The target was the chemotaxis protein CheW from Xanthomonadales: MAHERDDDAGSAVARLLDRPLPREERIEAAARLAQGAARQQRASAGTFVFRLGEEWLGLPAGLIDEVLELRPVHRLPHRRDAVLRGLVNVRGRLTVCVALPALLQTGAPVAARAGAIARRLVVLAAAEGALAFEADEVHGSHRFDAEEVRAVPSTVAHALARFATGVLPWGERRIGLLDDGLLLHALNRQIS

The starting design was a 63-residue, three-helix minibinder: MEEEKKEKRKKIMRAIFLMLYYRNVKNGGNPYVIRILYKMIEEAENFDDVDEDDLDELRAIFQ

The two are predicted to dock like this:
Amino acid sequence: MAHERDDDAGSAVARLLDRPLPREERIEAAARLAQGAARQQRASAGTFVFRLGEEWLGLPAGLIDEVLELRPVHRLPHRRDAVLRGLVNVRGRLTVCVALPALLQTGAPVAARAGAIARRLVVLAAAEGALAFEADEVHGSHRFDAEEVRAVPSTVAHALARFATGVLPWGERRIGLLDDGLLLHALNRQIS
Amino acid sequence: MEEEKKEKRKKIMRAIFLMLYYRNVKNGGNPYVIRILYKMIEEAENFDDVDEDDLDELRAIFQ
């Protein structure tokens, strides 16, 4: 007779409240993911610091395979992709080169920053394979305490803020700490 | 004549992509590179206006 229990009534109430997730809940879910990444950085050895345009940025140091002088990047025909630059030969093996400034929208073109500062080719050791990008400047690894990390300022461009887990004060500057998971996921979608 | 030249350039381009693809598969190459080359091989017959500059870039990659 009453095979429907209080669980069924609870389920009916949950279904009535199971409207499309409010925007704030999606924002909170993304924030929890970013907090998890920041907590992981507390356990990590440090961040690899580099510059794109006017932005100093950091990626987990363990993600960096090597830093090299620039090498020719060969475009692919009929790929008018802002993020996929082409293929680069790294120690005899082809690697995909991406334009992080295009993904992160980090300001002035690389040519406008050409001066005495030598640009570098940075190779990432992602789980699915190596990826390379050109950095305008490389500082190197920087250790920090997770308590030093601050929230991303509202003045940071939306594209960059989407990938940042926080900012780290660094003398007169700041380092935008990037979420390697979100970054690599977006890169994978853009270059496939 | 002009259509024949376009088809010849497409065939050369596809051949270069195939050689790069197999070279990278044989050597245990970068999975991202292998996937991109595979996609370029599939899409090559649909390319319009493959020019000699495109072929020169591909030849440079091959070397």

The site comprised a target loop from H74 to R79, a largely nonpolar patch around L84, L87, L94 and V96, and a second loop from E128 to A130, with I191 nearby. Residues numbered above 63 belong to the target; all others are the binder's. Every structure and binding effect described here was computed, not measured.

## Variant 1

In F47→L + D49→W + D54→A, loop residue F47 had rested on H78 and D49 had grazed it, while D54 in helix 3 had formed a salt bridge with R75. Predicted binding was reduced. The pose shifted, and W49 spread across H78, R79 and R80. Alanine kept contact with R75 but could not pair with its charge, a loss the added surface perhaps failed to offset.

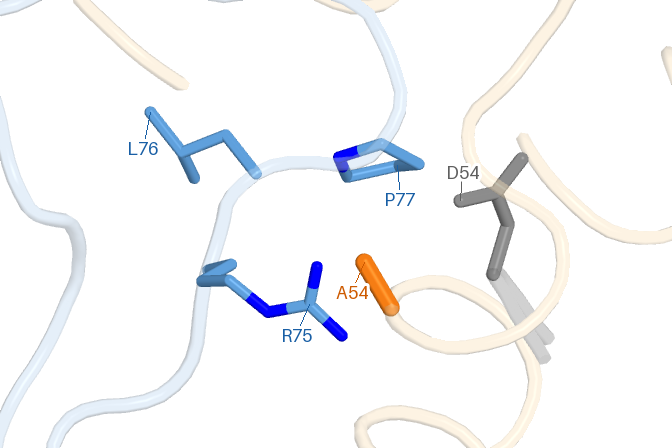
D54→A near R75, L76 and P77, with the old side chain gray, the new one orange and target residues blue. Only one of the repeated predictions is pictured each time, with dashes for its possible hydrogen bonds; the discussion ignores those that don't recur across predictions.

## Variant 2

E2→T + F17→Y + I61→M altered a helix 1 position without steady contacts, a ring lying on P77, and a helix 3 residue touching H74, L87 and L94. Predicted binding was essentially unchanged. Y17 hydrogen-bonded to the P77 backbone and touched L76, while M61 lost L94. Small gains and losses may have cancelled.

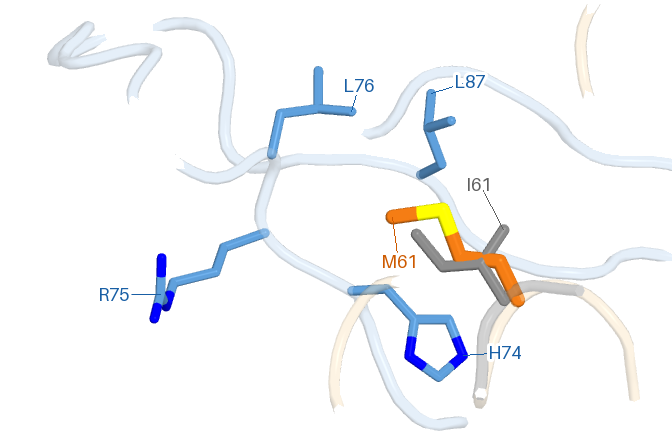
I61→M near H74, R75, L76 and L87, with the old binder superimposed on the new pose.

## Variant 3

Before R35→E + D49→L + E57→V, R35 in helix 2 had paired with E128, D49 had skimmed H78, and E57 in helix 3 had hydrogen-bonded to the R75 backbone. The variant ranked lower. In a shifted pose, V57 lay against P77 and L87, and L49 made a backbone hydrogen bond to H78. Both original polar links were gone, and the acidic E128 probably repelled E35.

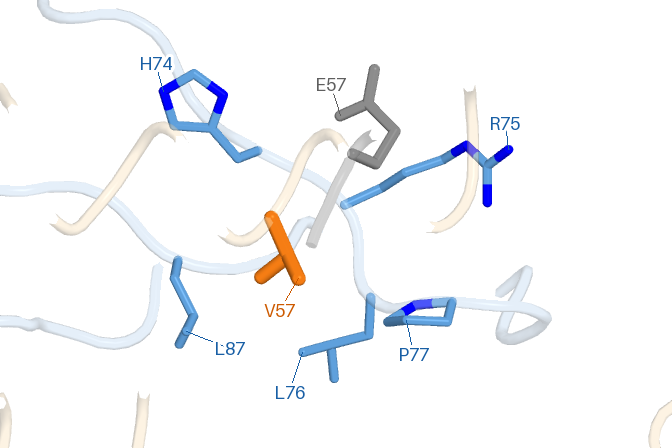
E57→V near H74, R75, P77 and L87, with the old binder overlaid.

## Variant 4

N27→W + I36→W + M40→W introduced three tryptophans. N27 in helix 1 had made a backbone hydrogen bond to R93; in helix 2, I36 had contacted L84 and V96, and M40 had contacted P77 and R79. Predicted binding was reduced. W36 and W40 reached more of the target, including L76, but the binder moved and Y32 lost V96. The rings may have been too large for the original fit.

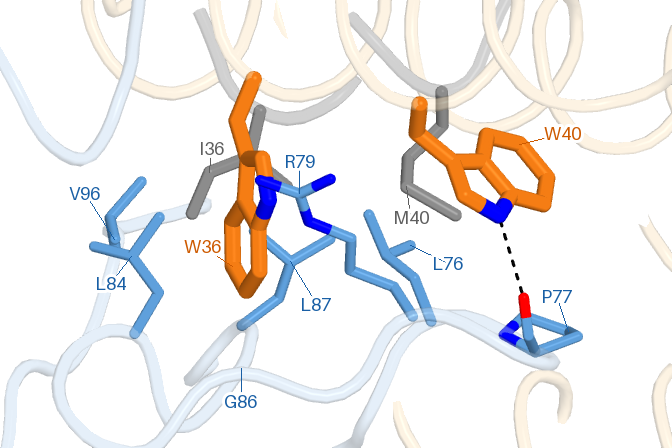
I36→W and M40→W near L76, P77, R79, L84 and V96, with the old binder overlaid.

## Variant 5

F17→Y + R35→L + L58→Y replaced the partner of E128 and two residues resting on P77, from helices 1 and 3. This design ranked below the running best. Y58 hydrogen-bonded to the backbone of H74 and R75, but Y17 only brushed P77 and L35 left E128 unpaired. Weaker coverage of the proline and the missing salt bridge were both plausible costs.

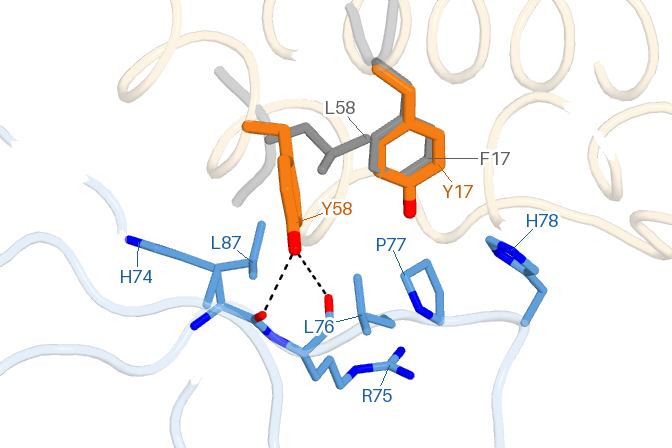
L58→Y and F17→Y along the H74–H78 loop, with the old binder overlaid.

## Variant 6

In V33→M + I36→W + A60→S, helix 2 residues V33 and I36 had covered L94, T95, L84 and V96 between them, while A60 in helix 3 had grazed H74. Predicted binding was sharply reduced. No reliable pose emerged, so new contacts could not be assigned. Enlarging two neighbors on one helix face may have crowded the nonpolar patch.

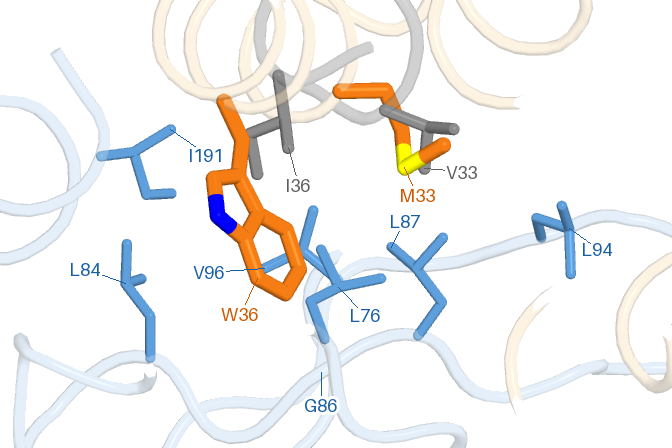
I36→W and V33→M near L84, L87, L94 and V96.

## Variant 7

N30→G + R35→H + L37→W changed a loop residue hydrogen-bonded to the A130 backbone, the arginine paired with E128, and a helix 2 leucine just reaching L87. The variant ranked far lower. W37 met L76 in a shifted pose, while G30 and H35 made no lasting contacts. Losing two polar links to the E128 loop probably loosened that end of the interface.

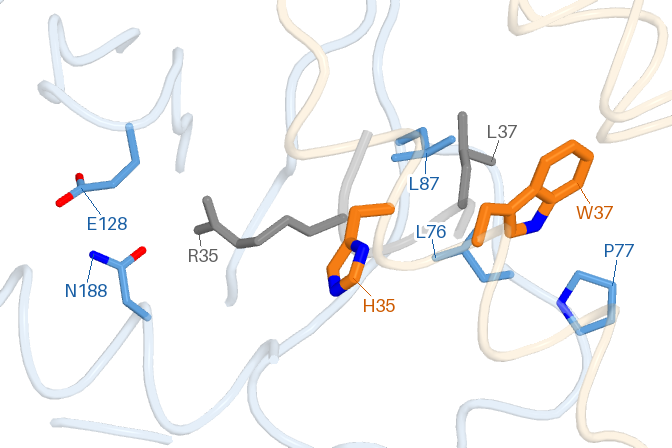
L37→W and R35→H with L76, P77, L87, E128 and N188.

## Variant 8

F17→Y + N30→Q + Y32→N revisited the contacts with P77 and the A130 backbone. It also removed a helix 2 ring that had touched V96, E128, G129, L131, N188 and I191. Predicted binding improved, and this became the running best.

The longer Q30 hydrogen-bonded to T95 and the backbone of L94 and A130. N32 bonded to the backbone of E128, G129 and A130, and Y17 to that of P77. Amides can both donate and accept hydrogen bonds, which likely suited this exposed main chain, although no mutation was tested alone.

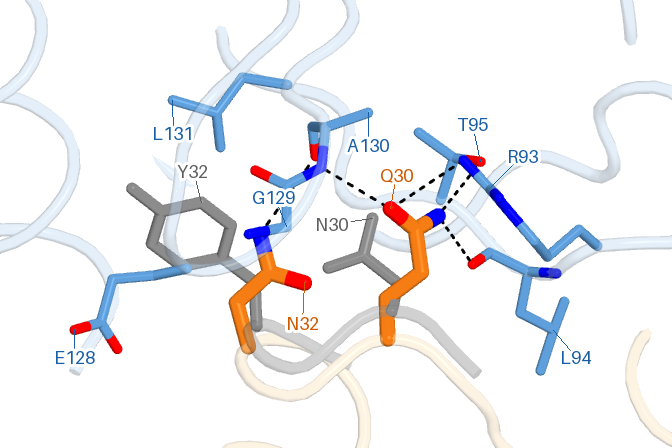
Y32→N and N30→Q beside R93–T95 and E128–L131.

## Variant 9

With those three mutations retained, N24→Q + F47→A + D49→N changed a helix 1 residue at the edge of L94 and two loop residues beside H78, which F47 touched more firmly. The variant ranked higher and became the running best. Q24 now lay against L94, A47 still touched H78, and N49 remained peripheral. Elsewhere, E57 gained a salt bridge with R75 and R35 settled against E128. These adjustments may have helped together, and the ring at 47 appeared dispensable.

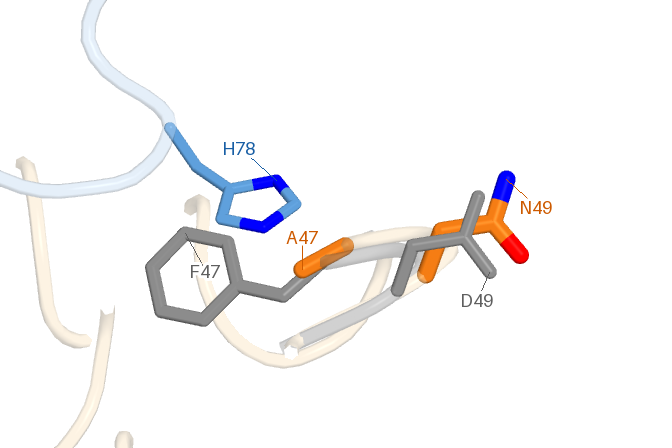
F47→A and D49→N beside H78.

## Variant 10

N32→R + A47→R + L58→A replaced the amide bonded to the E128 loop, the alanine on H78 and the leucine on P77. Predicted binding was reduced. R32 reached L131, N188 and I191 but lost the bond to A130, and R47 bonded to the H78 backbone. A58 fell short of the target, and Y17 lost its hydrogen bond. The extra reach apparently did not make up for these losses.

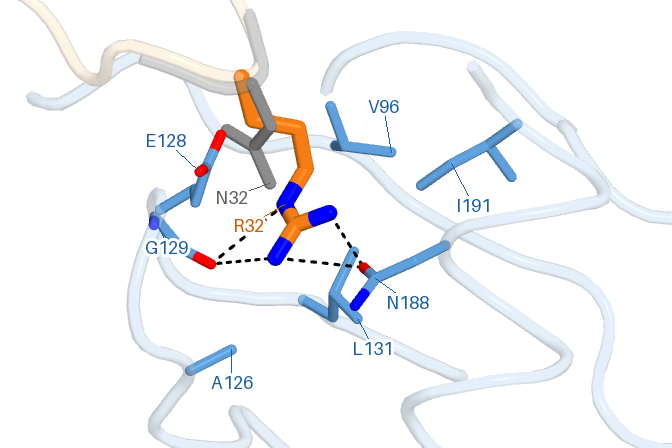
N32→R near V96, E128, G129, L131, N188 and I191.

## Variant 11

R23→Q + I41→V + A44→S involved one position in helix 1 and two in helix 2, none in steady contact with the target. The design ranked about level with the running best. The replacements also stayed clear of the target, which probably explained the tolerance. E57 lost its salt bridge, suggesting that this particular pairing was not essential.

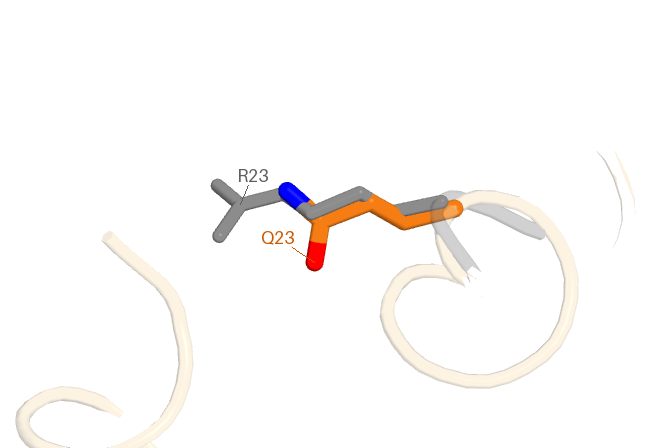
R23→Q, with no target residue close enough to draw.

## Variant 12

In M13→L + L18→K + I61→M, helix 1 residue M13 had touched H78, L18 had made no steady contact, and I61 had lain on H74 and L94. Predicted binding was effectively unchanged. L13 touched P77 instead, M61 exchanged L94 for L87, and K18 stayed away. One nonpolar contact seemed to substitute for another, and the running best was kept.

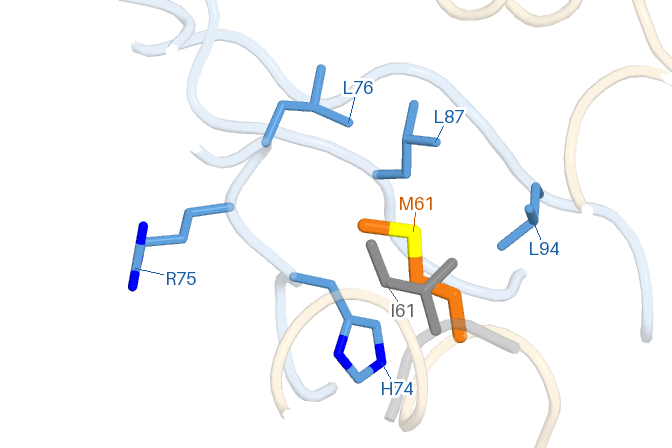
I61→M near H74, R75, L76, L87 and L94.

## Variant 13

Before Y17→N + D48→V + I61→V, Y17 had bonded to the P77 backbone, loop residue D48 had made a backbone hydrogen bond to H78, and I61 had touched H74 and L94. Predicted binding was greatly reduced. V61 kept both contacts, but N17 and V48 disengaged, and D54 lost its hydrogen bond to H78. A looser hold on that loop was the likelier cause.

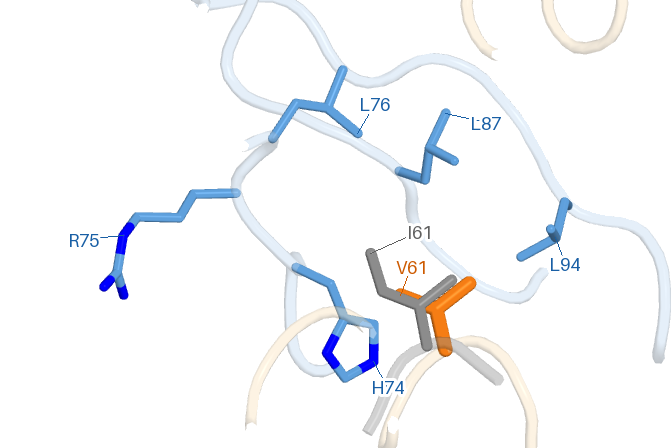
I61→V near H74, R75, L76, L87 and L94.

## Variant 14

Q24→L + L37→Y + A60→D altered the glutamine on L94 and two residues only just touching L87 and H74. The variant ranked much lower. Y37 pressed against L87, L24 largely withdrew from L94, and D60 remained marginal. V33 lost T95, and D54 its bond to H78. The larger ring may have disturbed the fit, but these modest changes did not clearly explain so large a drop.

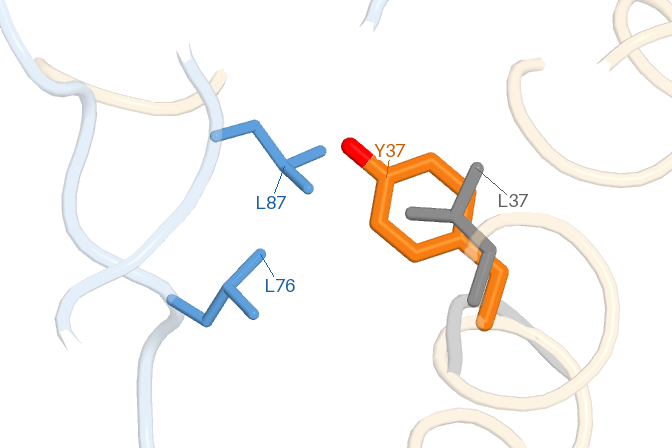
L37→Y beside L76 and L87.

## Variant 15

In V33→F + N49→T + E57→L, V33 had fitted against L87, L94 and T95, N49 had skimmed H78, and E57 had bonded to H74 and paired with R75. Predicted binding was strongly reduced. F33 lost T95, L57 turned to P77 and L87, and the Y17 and Q24 contacts disappeared. Both bulk at 33 and the loss of polarity at 57 could have contributed, consistent with variants 6 and 3.

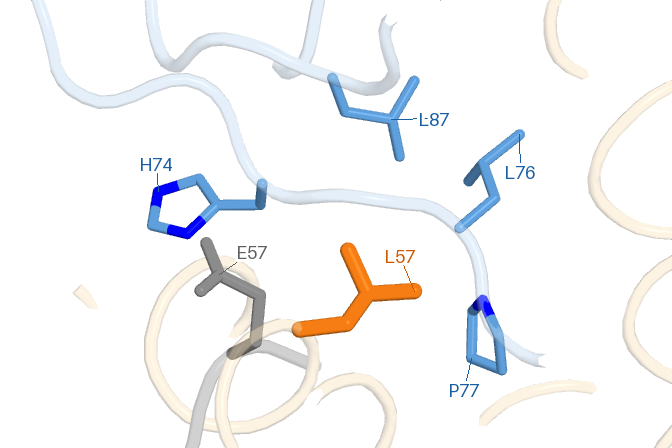
E57→L near H74, L76, P77 and L87, with the old binder overlaid.

## Variant 16

Y17→R + Q30→F + D54→V replaced the tyrosine bonded to P77, the glutamine bridging R93–T95 and A130, and the aspartate linked to R75 and H78. It ranked far below the running best. The complex could not be modelled with confidence. Phenylalanine and valine side chains cannot replace those polar bonds, so both ends of the interface probably suffered.

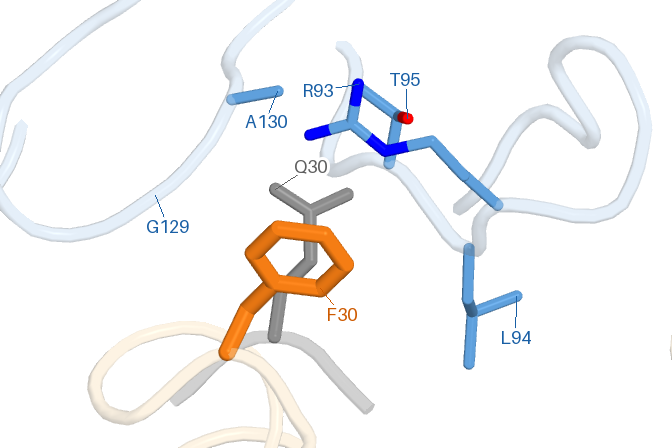
Q30→F near R93, L94, T95, G129 and A130.

## What the predictions favor

The overall best was variant 9, which had a confidently predicted interface and carried F17→Y + N24→Q + N30→Q + Y32→N + F47→A + D49→N: MEEEKKEKRKKIMRAIYLMLYYRQVKNGGQPNVIRILYKMIEEAENADNVDEDDLDELRAIFQ

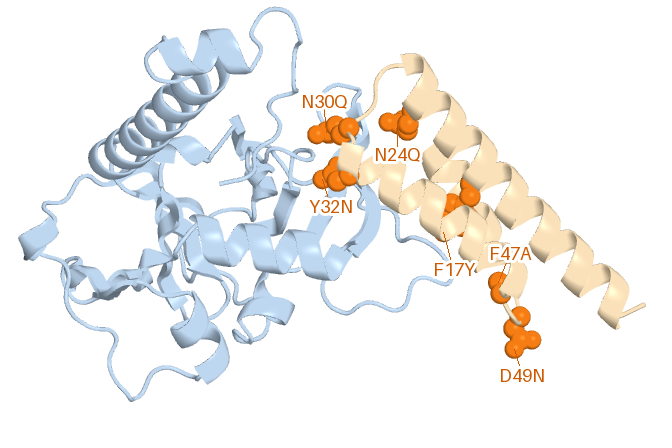
The final complex, with the target pale blue, the binder pale orange and the side chains changed from the start as orange spheres.

Because mutations came in groups, the preferences at single positions remained inferences. The predictions favored a compact nonpolar center, with binder V33 and I36 on the target's L84, L87, L94 and V96 patch, and Q24 alongside L94. On one flank, they favored amides at 30 and 32 to hydrogen-bond with the target backbone, and arginine at 35 opposite E128. On the other, they favored acids at 54 and 57 facing R75, leucine at 58 on P77, and an aromatic residue at 17, where tyrosine could bond to the backbone.

Alanine sufficed at 47, and positions 13 and 61 tolerated similar nonpolar residues. The predictions argued against larger side chains at 33, 36 and 37, and against trading the polar links at 30, 35, 54 and 57 for extra nonpolar surface.